# Fitting a nanobody to a gamma-glutamylcyclotransferase family protein

Greasy side chains gain from being buried, while polar groups lose their water and need new partners. A binder must satisfy both at this site on a Desulfobulbus gamma-glutamylcyclotransferase family protein, where a helix carrying leucine and phenylalanine lies beside loops with polar and charged groups.

Target sequence: MNQFLFVYGTLKQGFPNHSLMKGAYCIGAGHTARKFAMYKHVVPYVIKGQAVTHIHGEVYSIHPSMLETLDLFEGNPVWNCRELVDVVLDADASQVSAWMYFSDTAVGDLVESGVYTRD

Starting nanobody: QVQLQESGGGLVQPGGSLRLSCAASGSIYTPRLMGWYRQDPGKGRELVALINSYGRILYAGSVKGRFTISRDNAKNTVYLEMSSLKPEDTAVYYCNAWIRVEAYNFEEFWGQGTQVTVSS

Structure prediction before any mutation:
Amino acid sequence: MNQFLFVYGTLKQGFPNHSLMKGAYCIGAGHTARKFAMYKHVVPYVIKGQAVTHIHGEVYSIHPSMLETLDLFEGNPVWNCRELVDVVLDADASQVSAWMYFSDTAVGDLVESGVYTRD
Amino acid sequence: QVQLQESGGGLVQPGGSLRLSCAASGSIYTPRLMGWYRQDPGKGRELVALINSYGRILYAGSVKGRFTISRDNAKNTVYLEMSSLKPEDTAVYYCNAWIRVEAYNFEEFWGQGTQVTVSS
Repeated sequence: MNQFLFVYGTLKQGFPNHSLMKGAYCIGAGHTARKFAMYKHVVPYVIKGQAVTHIHGEVYSIHPSMLETLDLFEGNPVWNCRELVDVVLDADASQVSAWMYFSDTAVGDLVESGVYTRD
Repeated sequence: QVQLQESGGGLVQPGGSLRLSCAASGSIYTPRLMGWYRQDPGKGRELVALINSYGRILYAGSVKGRFTISRDNAKNTVYLEMSSLKPEDTAVYYCNAWIRVEAYNFEEFWGQGTQVTVSS
């Protein structure tokens, strides 16, 4: 009964909060089929209401209980919500429906590439 | 240095009650997430309850209705009120917290564990 989660920020492999993904299985890298806007102030903020670029990240197969834990971590009252989005996998261009967290508020500078990096 | 200090474990009869406490020290930040996991020997840790800094709560199905989690953000302390205890609740209970350590980096911390034994 696993679901898919698309992560584009600090939950990605090699990023500070990736340990929250312990027990999840990485399906692969991909990008959102629809365009959104990513802003960055140390960490990324993706906004639904602006269509700037495809957001790049990683898709994980996760247990529903892990998703509930992530909702508590990410789902502060006003800052993040999640919705299902279509993600195009880099390896074979197949699409999957995956959960993705969005911010209500843009913080920092626009990331025109849609790719969050630390450097 | 962040530390989690548990207290309140012990031996109790079936149907009894216990209150666990866990205080986080060594950080200027309010923990993003605090809660409790438990573990029988030879098994993995299982979630008991989690509470975020805004008071949102998740319970494991096996404890819902019997256990109550709460937190005092001024003291960076989480509590677990356990009632209607069953022998199946016997385990080592570990405090767990996710706490900011840099601007937007969080780390997971664990307490040393406190034994809860439910036996007649």

Every structure here, and every gain, loss or tie, is computed rather than measured. Numbering runs sequentially along each chain, without an antibody scheme. Each design mutates the best design so far and is compared with it, and only improvements carry forward. Mutations are always in the binder, mostly in its binding loops, CDR1 to CDR3.

## CDR2 and the middle of CDR3

Would changing asparagine 52 to glycine and tyrosine 54 to threonine give a firmer hold? In CDR2, Asn52 hydrogen-bonds to the target's Leu72 backbone, and Tyr54 rests against its Asn76 and Pro77.

Prediction: No, a looser one. Neither replacement keeps steady contact, though binder Leu33 reaches target Phe73. The lost bond, the lost ring or both could be responsible.

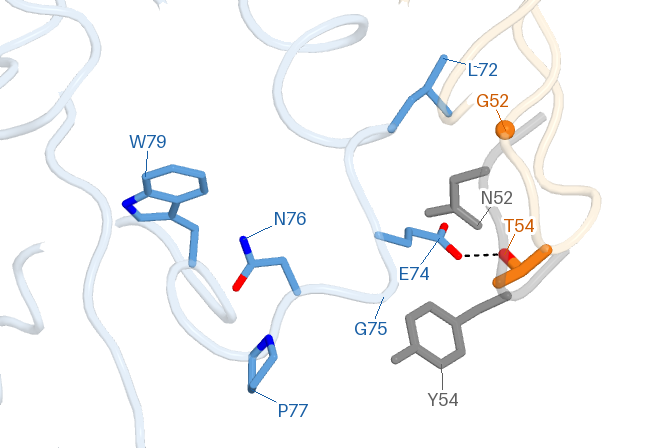
Asparagine 52 to glycine and tyrosine 54 to threonine near target Leu72, Asn76 and Pro77, with old side chains gray, new ones orange and target residues blue. Throughout, dashed lines are the polar contacts of just the one model drawn; the text follows the consensus of the predictions, so the two can differ.

If asparagine 105 became aspartate, would binding suffer? This CDR3 residue lies against target Pro16.

Prediction: No, it holds steady. Aspartate keeps that contact and forms a salt bridge with target Arg118, perhaps only repaying the cost of taking a charge out of water.

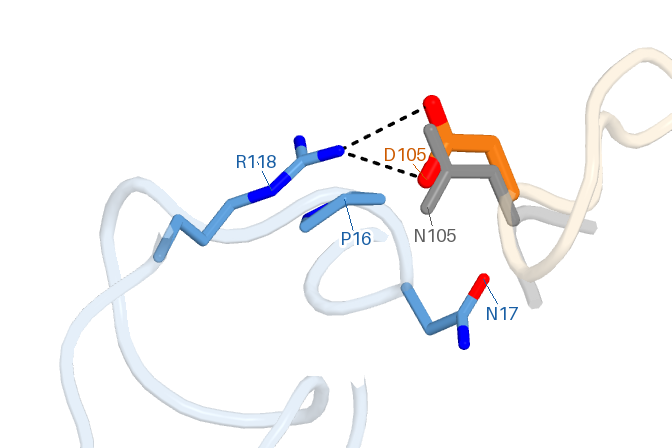
Asparagine 105 to aspartate, with target Pro16, Asn17 and Arg118.

Is there any benefit from tyrosine 54 to serine plus leucine 58 to tyrosine? Tyr54 meets target Asn76 and Pro77, while Leu58, also in CDR2, meets Glu68 and Leu72.

Prediction: None, the pair is a liability. Serine only grazes Asn76, and the new tyrosine keeps Glu68 but loses Leu72. Both give up nonpolar contact, a likely cost.

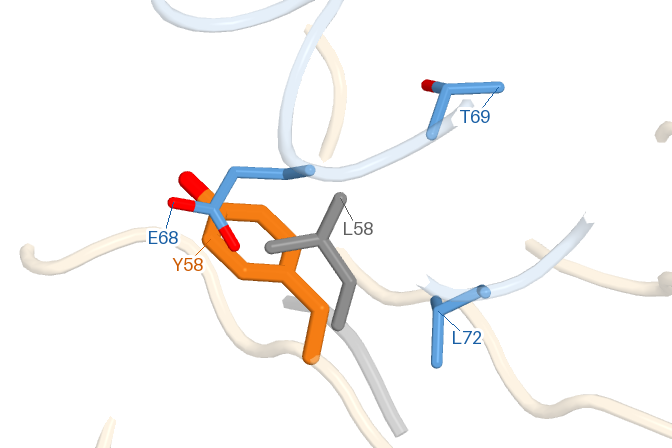
Leucine 58 to tyrosine, with target Glu68, Thr69 and Leu72.

## Along the Leu72 and Phe73 helix

Does changing both leucine 33 and phenylalanine 106 to glutamine sacrifice binding strength? Leu33 in CDR1 touches target Leu72. Phe106 in CDR3 sits against target Phe73 and Asn17, and its backbone hydrogen-bonds to Asn17.

Prediction: Yes, a great deal. No reliable pose emerges. Polar amides probably suit this greasy patch poorly, though neither mutation can be singled out.

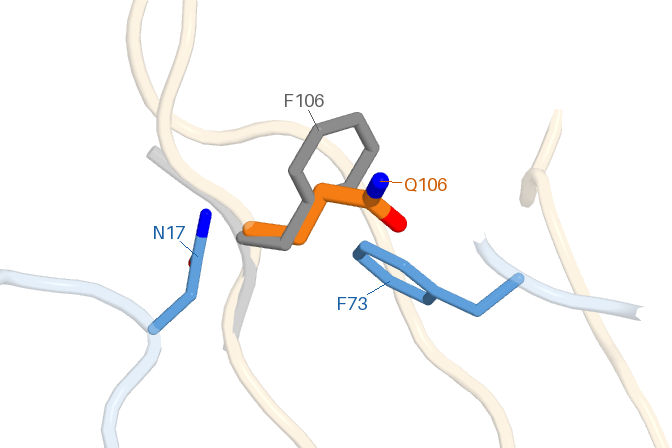
Phenylalanine 106 to glutamine, overlaid on the earlier design's pose, with target Asn17 and Phe73.

With arginine 56 changed to leucine, would the binder hold on more firmly? This CDR2 arginine only brushes target Leu72.

Prediction: No, about as firmly as before. Leucine skims Leu72 and Asn76, apparently too peripheral to matter.

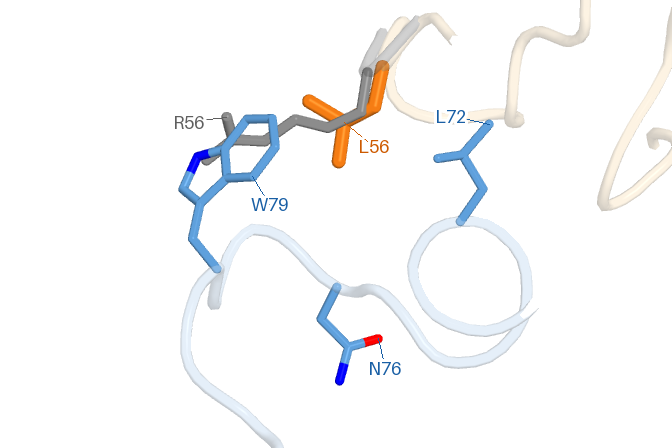
Arginine 56 to leucine, with target Leu72, Asn76 and Trp79.

If we change phenylalanine 106 to isoleucine and glutamate 108 to tyrosine, does binding suffer? Phe106 contacts target Asn17 and Phe73, and nearby Glu108 forms a salt bridge with target Lys22.

Prediction: Yes, severely. The binder's placement becomes uncertain. A flat ring and a charge pair are removed together, so either loss may matter.

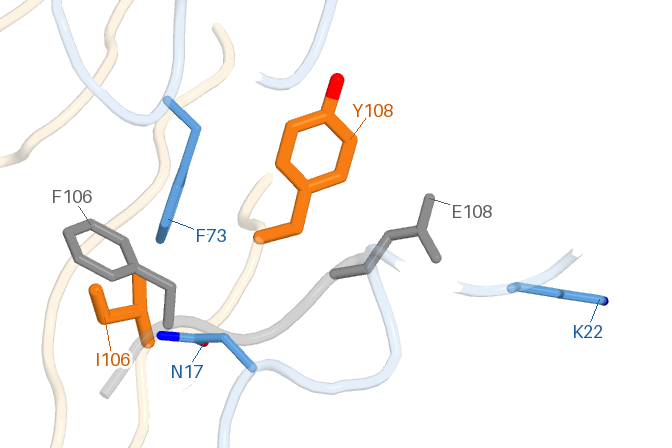
Phenylalanine 106 to isoleucine and glutamate 108 to tyrosine, with target Asn17, Lys22 and Phe73.

Any benefit from asparagine 52 to phenylalanine with arginine 56 to glycine? Asn52 bonds to the target's Leu72 backbone, while Arg56 scarcely reaches that residue.

Prediction: None, they are a major liability. There is no trustworthy pose to inspect. Phenylalanine cannot supply the side-chain hydrogen bond, and glycine may loosen the loop.

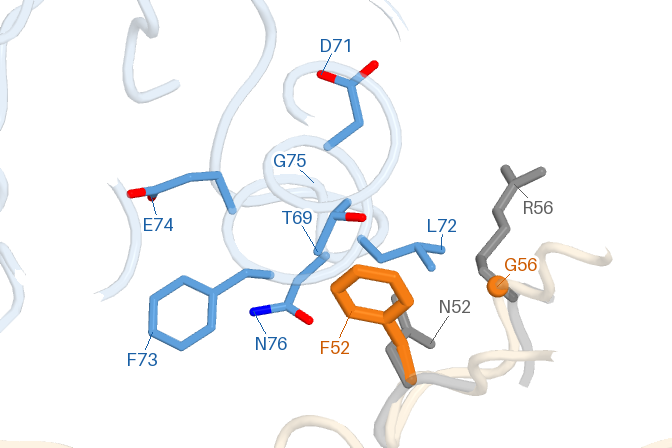
Asparagine 52 to phenylalanine and arginine 56 to glycine, overlaid on the earlier design's pose, with target Leu72, Phe73 and Asn76.

## From Pro16 across to the helix

Does asparagine 105 to threonine sacrifice binding strength? The asparagine leans on target Pro16.

Prediction: No, strength improves, and Thr105 carries forward. The Pro16 contact remains. Elsewhere, binder Arg32 and Ser53 engage target Asn76, and binder Leu33 gains target Phe73 while Trp98 loses it. Branched threonine may steady CDR3 and subtly reseat the binder.

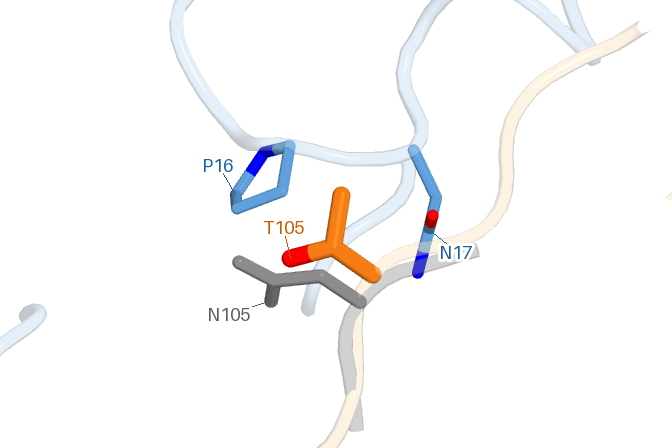
Asparagine 105 to threonine, with target Pro16 and Asn17.

Would phenylalanine 106 to serine tighten the hold? The ring now rests on target Phe73, with the backbone still bonded to Asn17.

Prediction: No, it loosens greatly. The model finds no convincing pose. Serine retains the backbone atoms, which points to the missing ring as the problem.

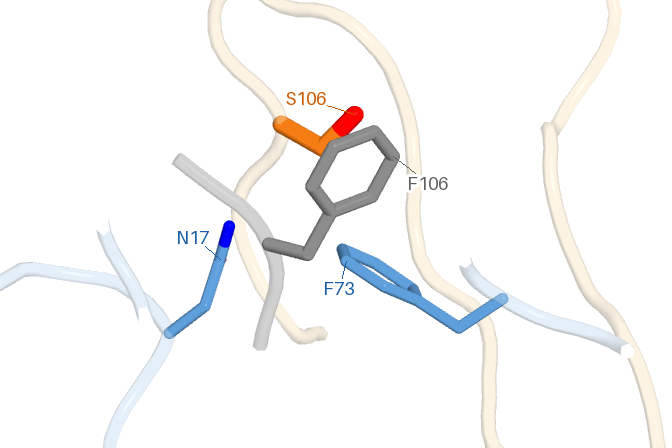
Phenylalanine 106 to serine, with target Asn17 and Phe73.

If leucine 50 became isoleucine, would binding suffer? At the start of CDR2, Leu50 touches target Thr69.

Prediction: No, it holds steady. Isoleucine touches both Thr69 and Leu72, and binder Asn52 also settles against Leu72. These similarly sized hydrocarbons seem interchangeable here.

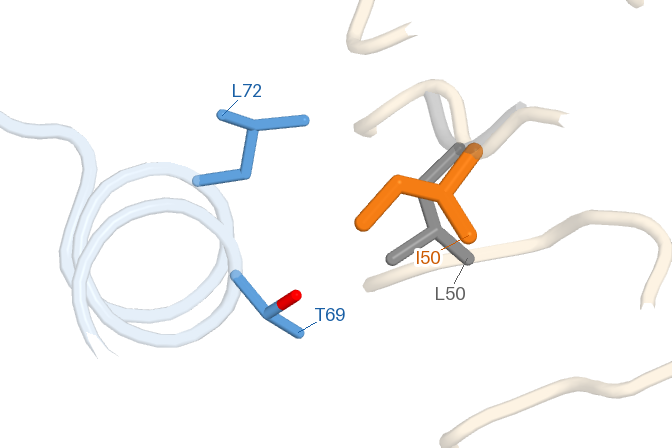
Leucine 50 to isoleucine, with target Thr69 and Leu72.

Any benefit from phenylalanine 106 to tryptophan? Phe106 provides a ring against target Phe73 and a backbone bond to Asn17.

Prediction: No benefit, no harm. Tryptophan preserves both, suggesting room for a larger aromatic. The contacts that binder Arg32, Leu33 and Ser53 gained with Thr105 disappear without evident cost.

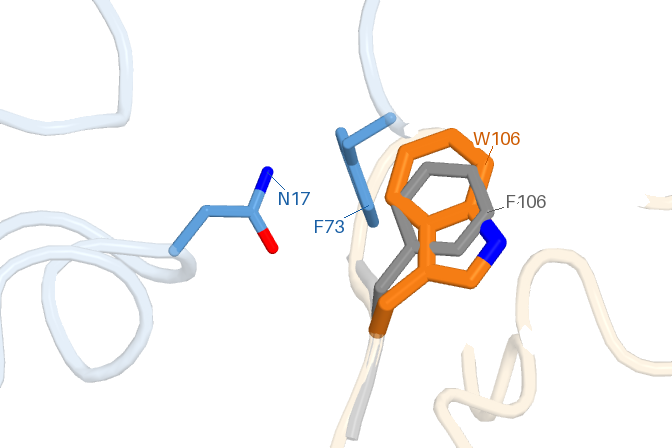
Phenylalanine 106 to tryptophan, with target Asn17 and Phe73.

Does arginine 32 to serine sacrifice binding strength? This CDR1 arginine hydrogen-bonds to the target's Phe73 backbone and lies along Phe73 and Asn76.

Prediction: Yes, heavily. Serine makes no lasting contact, binder Leu33 leaves Phe73, and Ser53 loses its bond to Asn76. Arginine's reach probably matters, letting it cap a backbone carbonyl near the helix end.

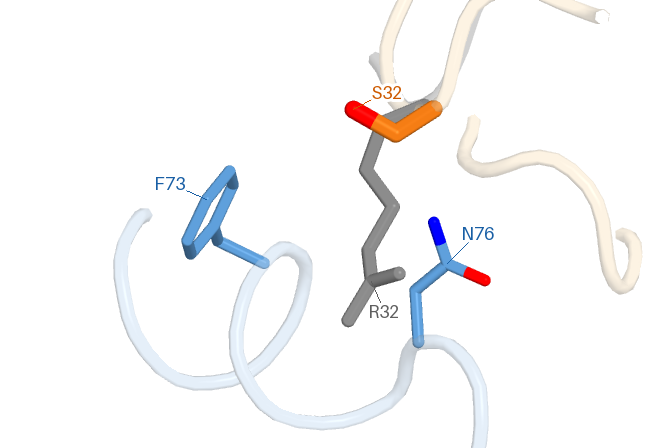
Arginine 32 to serine, with target Phe73 and Asn76.

Would the binder hold more firmly with phenylalanine 106 changed to methionine? Again, the original residue meets target Phe73 and Asn17.

Prediction: No, far less firmly. No dependable pose is found. Methionine is greasy but flexible, so this position seems to need a flat aromatic face as well as hydrophobicity.

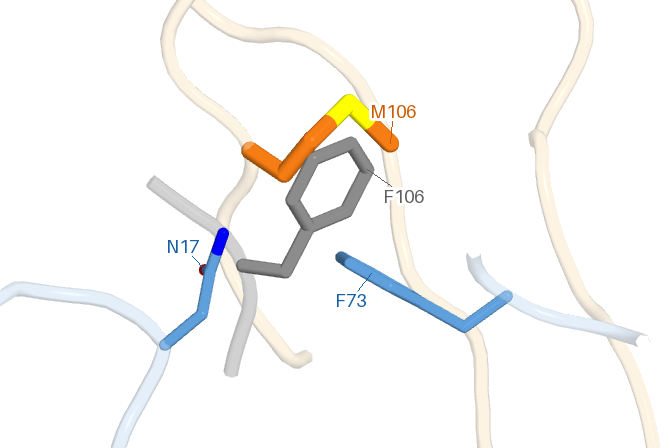
Phenylalanine 106 to methionine, with target Asn17 and Phe73.

## The Val42 side and CDR1

If tyrosine 104 became aspartate and phenylalanine 106 became tyrosine, would binding suffer? In CDR3, Tyr104 covers target Val42 and Val43, and Phe106 meets Phe73. Both backbones bond to target Asn17.

Prediction: No, it improves, and both mutations carry forward. Asp104 gives up Val43 but forms a salt bridge with target Arg118, while Tyr106 stays on Phe73. Both Asn17 bonds survive. In CDR2, Asn52 settles against target Leu72, and Arg56 bonds to the Asn76 backbone as binder Arg32, Ser53 and Tyr54 release that residue. The charge pair may help, but neither mutation is tested alone.

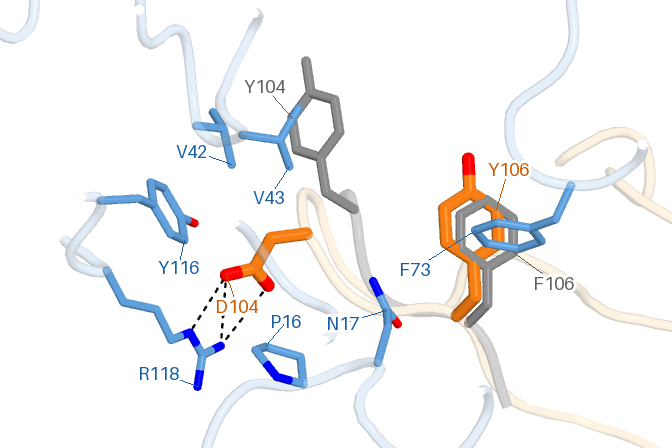
Tyrosine 104 to aspartate and phenylalanine 106 to tyrosine, with target Asn17, Val42, Phe73 and Arg118.

Any benefit from tyrosine 29 to phenylalanine? This CDR1 residue has no stable contact with the target.

Prediction: Yes, a benefit, and Phe29 carries forward. Phenylalanine makes no stable contact either, and binder Arg56 loses its bond to target Asn76. The contacts do not explain the gain.

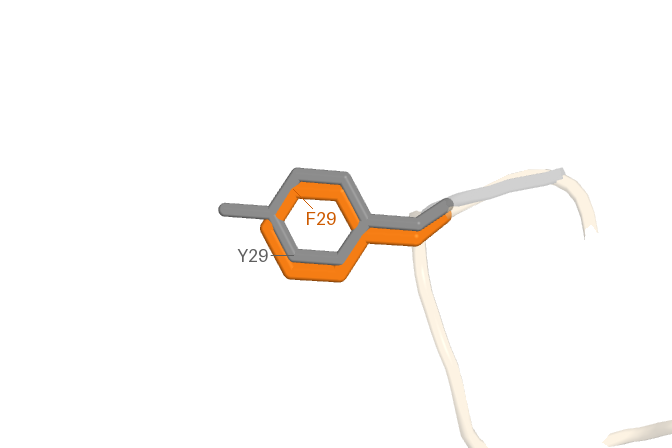
Tyrosine 29 to phenylalanine, with no target residue close enough to draw.

Does alanine 103 to proline sacrifice binding strength? This CDR3 alanine just grazes target Val42.

Prediction: No, strength is preserved. Proline makes the same glancing contact, so the loop apparently tolerates its rigid ring.

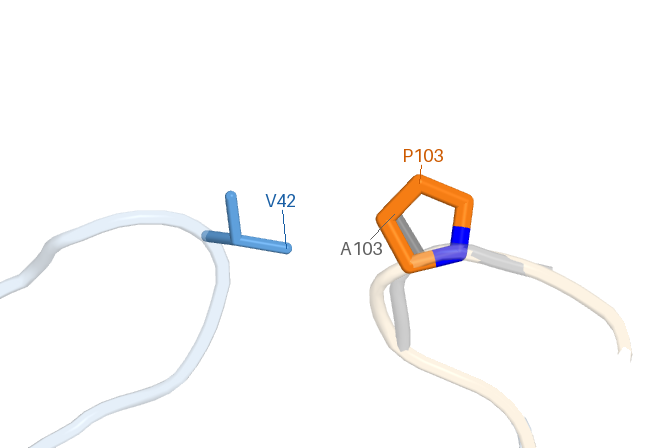
Alanine 103 to proline, with target Val42.

## What this target wants

The best design overall combines Phe29, Asp104, Thr105 and Tyr106. Its modelled interface is confident, and its predicted binding is far better than the starting nanobody's.

Final sequence: QVQLQESGGGLVQPGGSLRLSCAASGSIFTPRLMGWYRQDPGKGRELVALINSYGRILYAGSVKGRFTISRDNAKNTVYLEMSSLKPEDTAVYYCNAWIRVEADTYEEFWGQGTQVTVSS

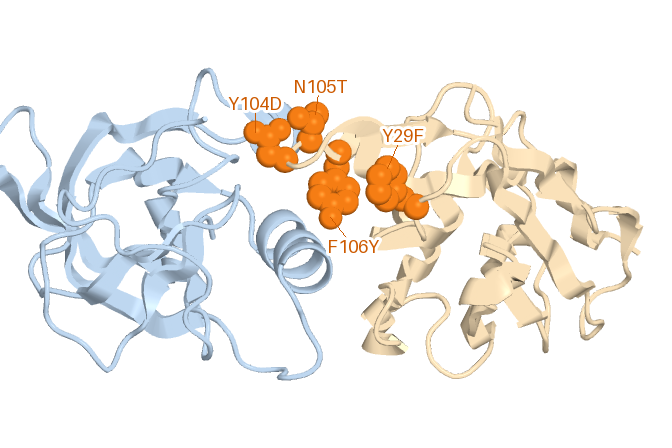
The whole final complex, with the target pale blue, the binder pale orange and side chains that differ from the start as orange spheres.

The predictions favor an aromatic ring at binder position 106 against target Phe73, and the long Arg32 bonding to that residue's backbone. Around target Leu72, they favor keeping Asn52's hydrogen bond and the nonpolar cover of Leu33, Leu58 and leucine or isoleucine at 50, with Tyr54 against target Pro77. Support for 33, 52, 54 and 58 comes only from paired mutations.

In CDR3, they favor threonine at 105 against target Pro16 and, alongside Tyr106, aspartate at 104 facing target Arg118. Phe29 helps for unclear reasons, while leucine at 56 and proline at 103 are merely tolerated.

The models argue against nonaromatic residues at 106, shortening Arg32 and stripping contacts from CDR2. They also caution against trusting a new contact on sight, since even an added salt bridge can leave predicted binding unchanged.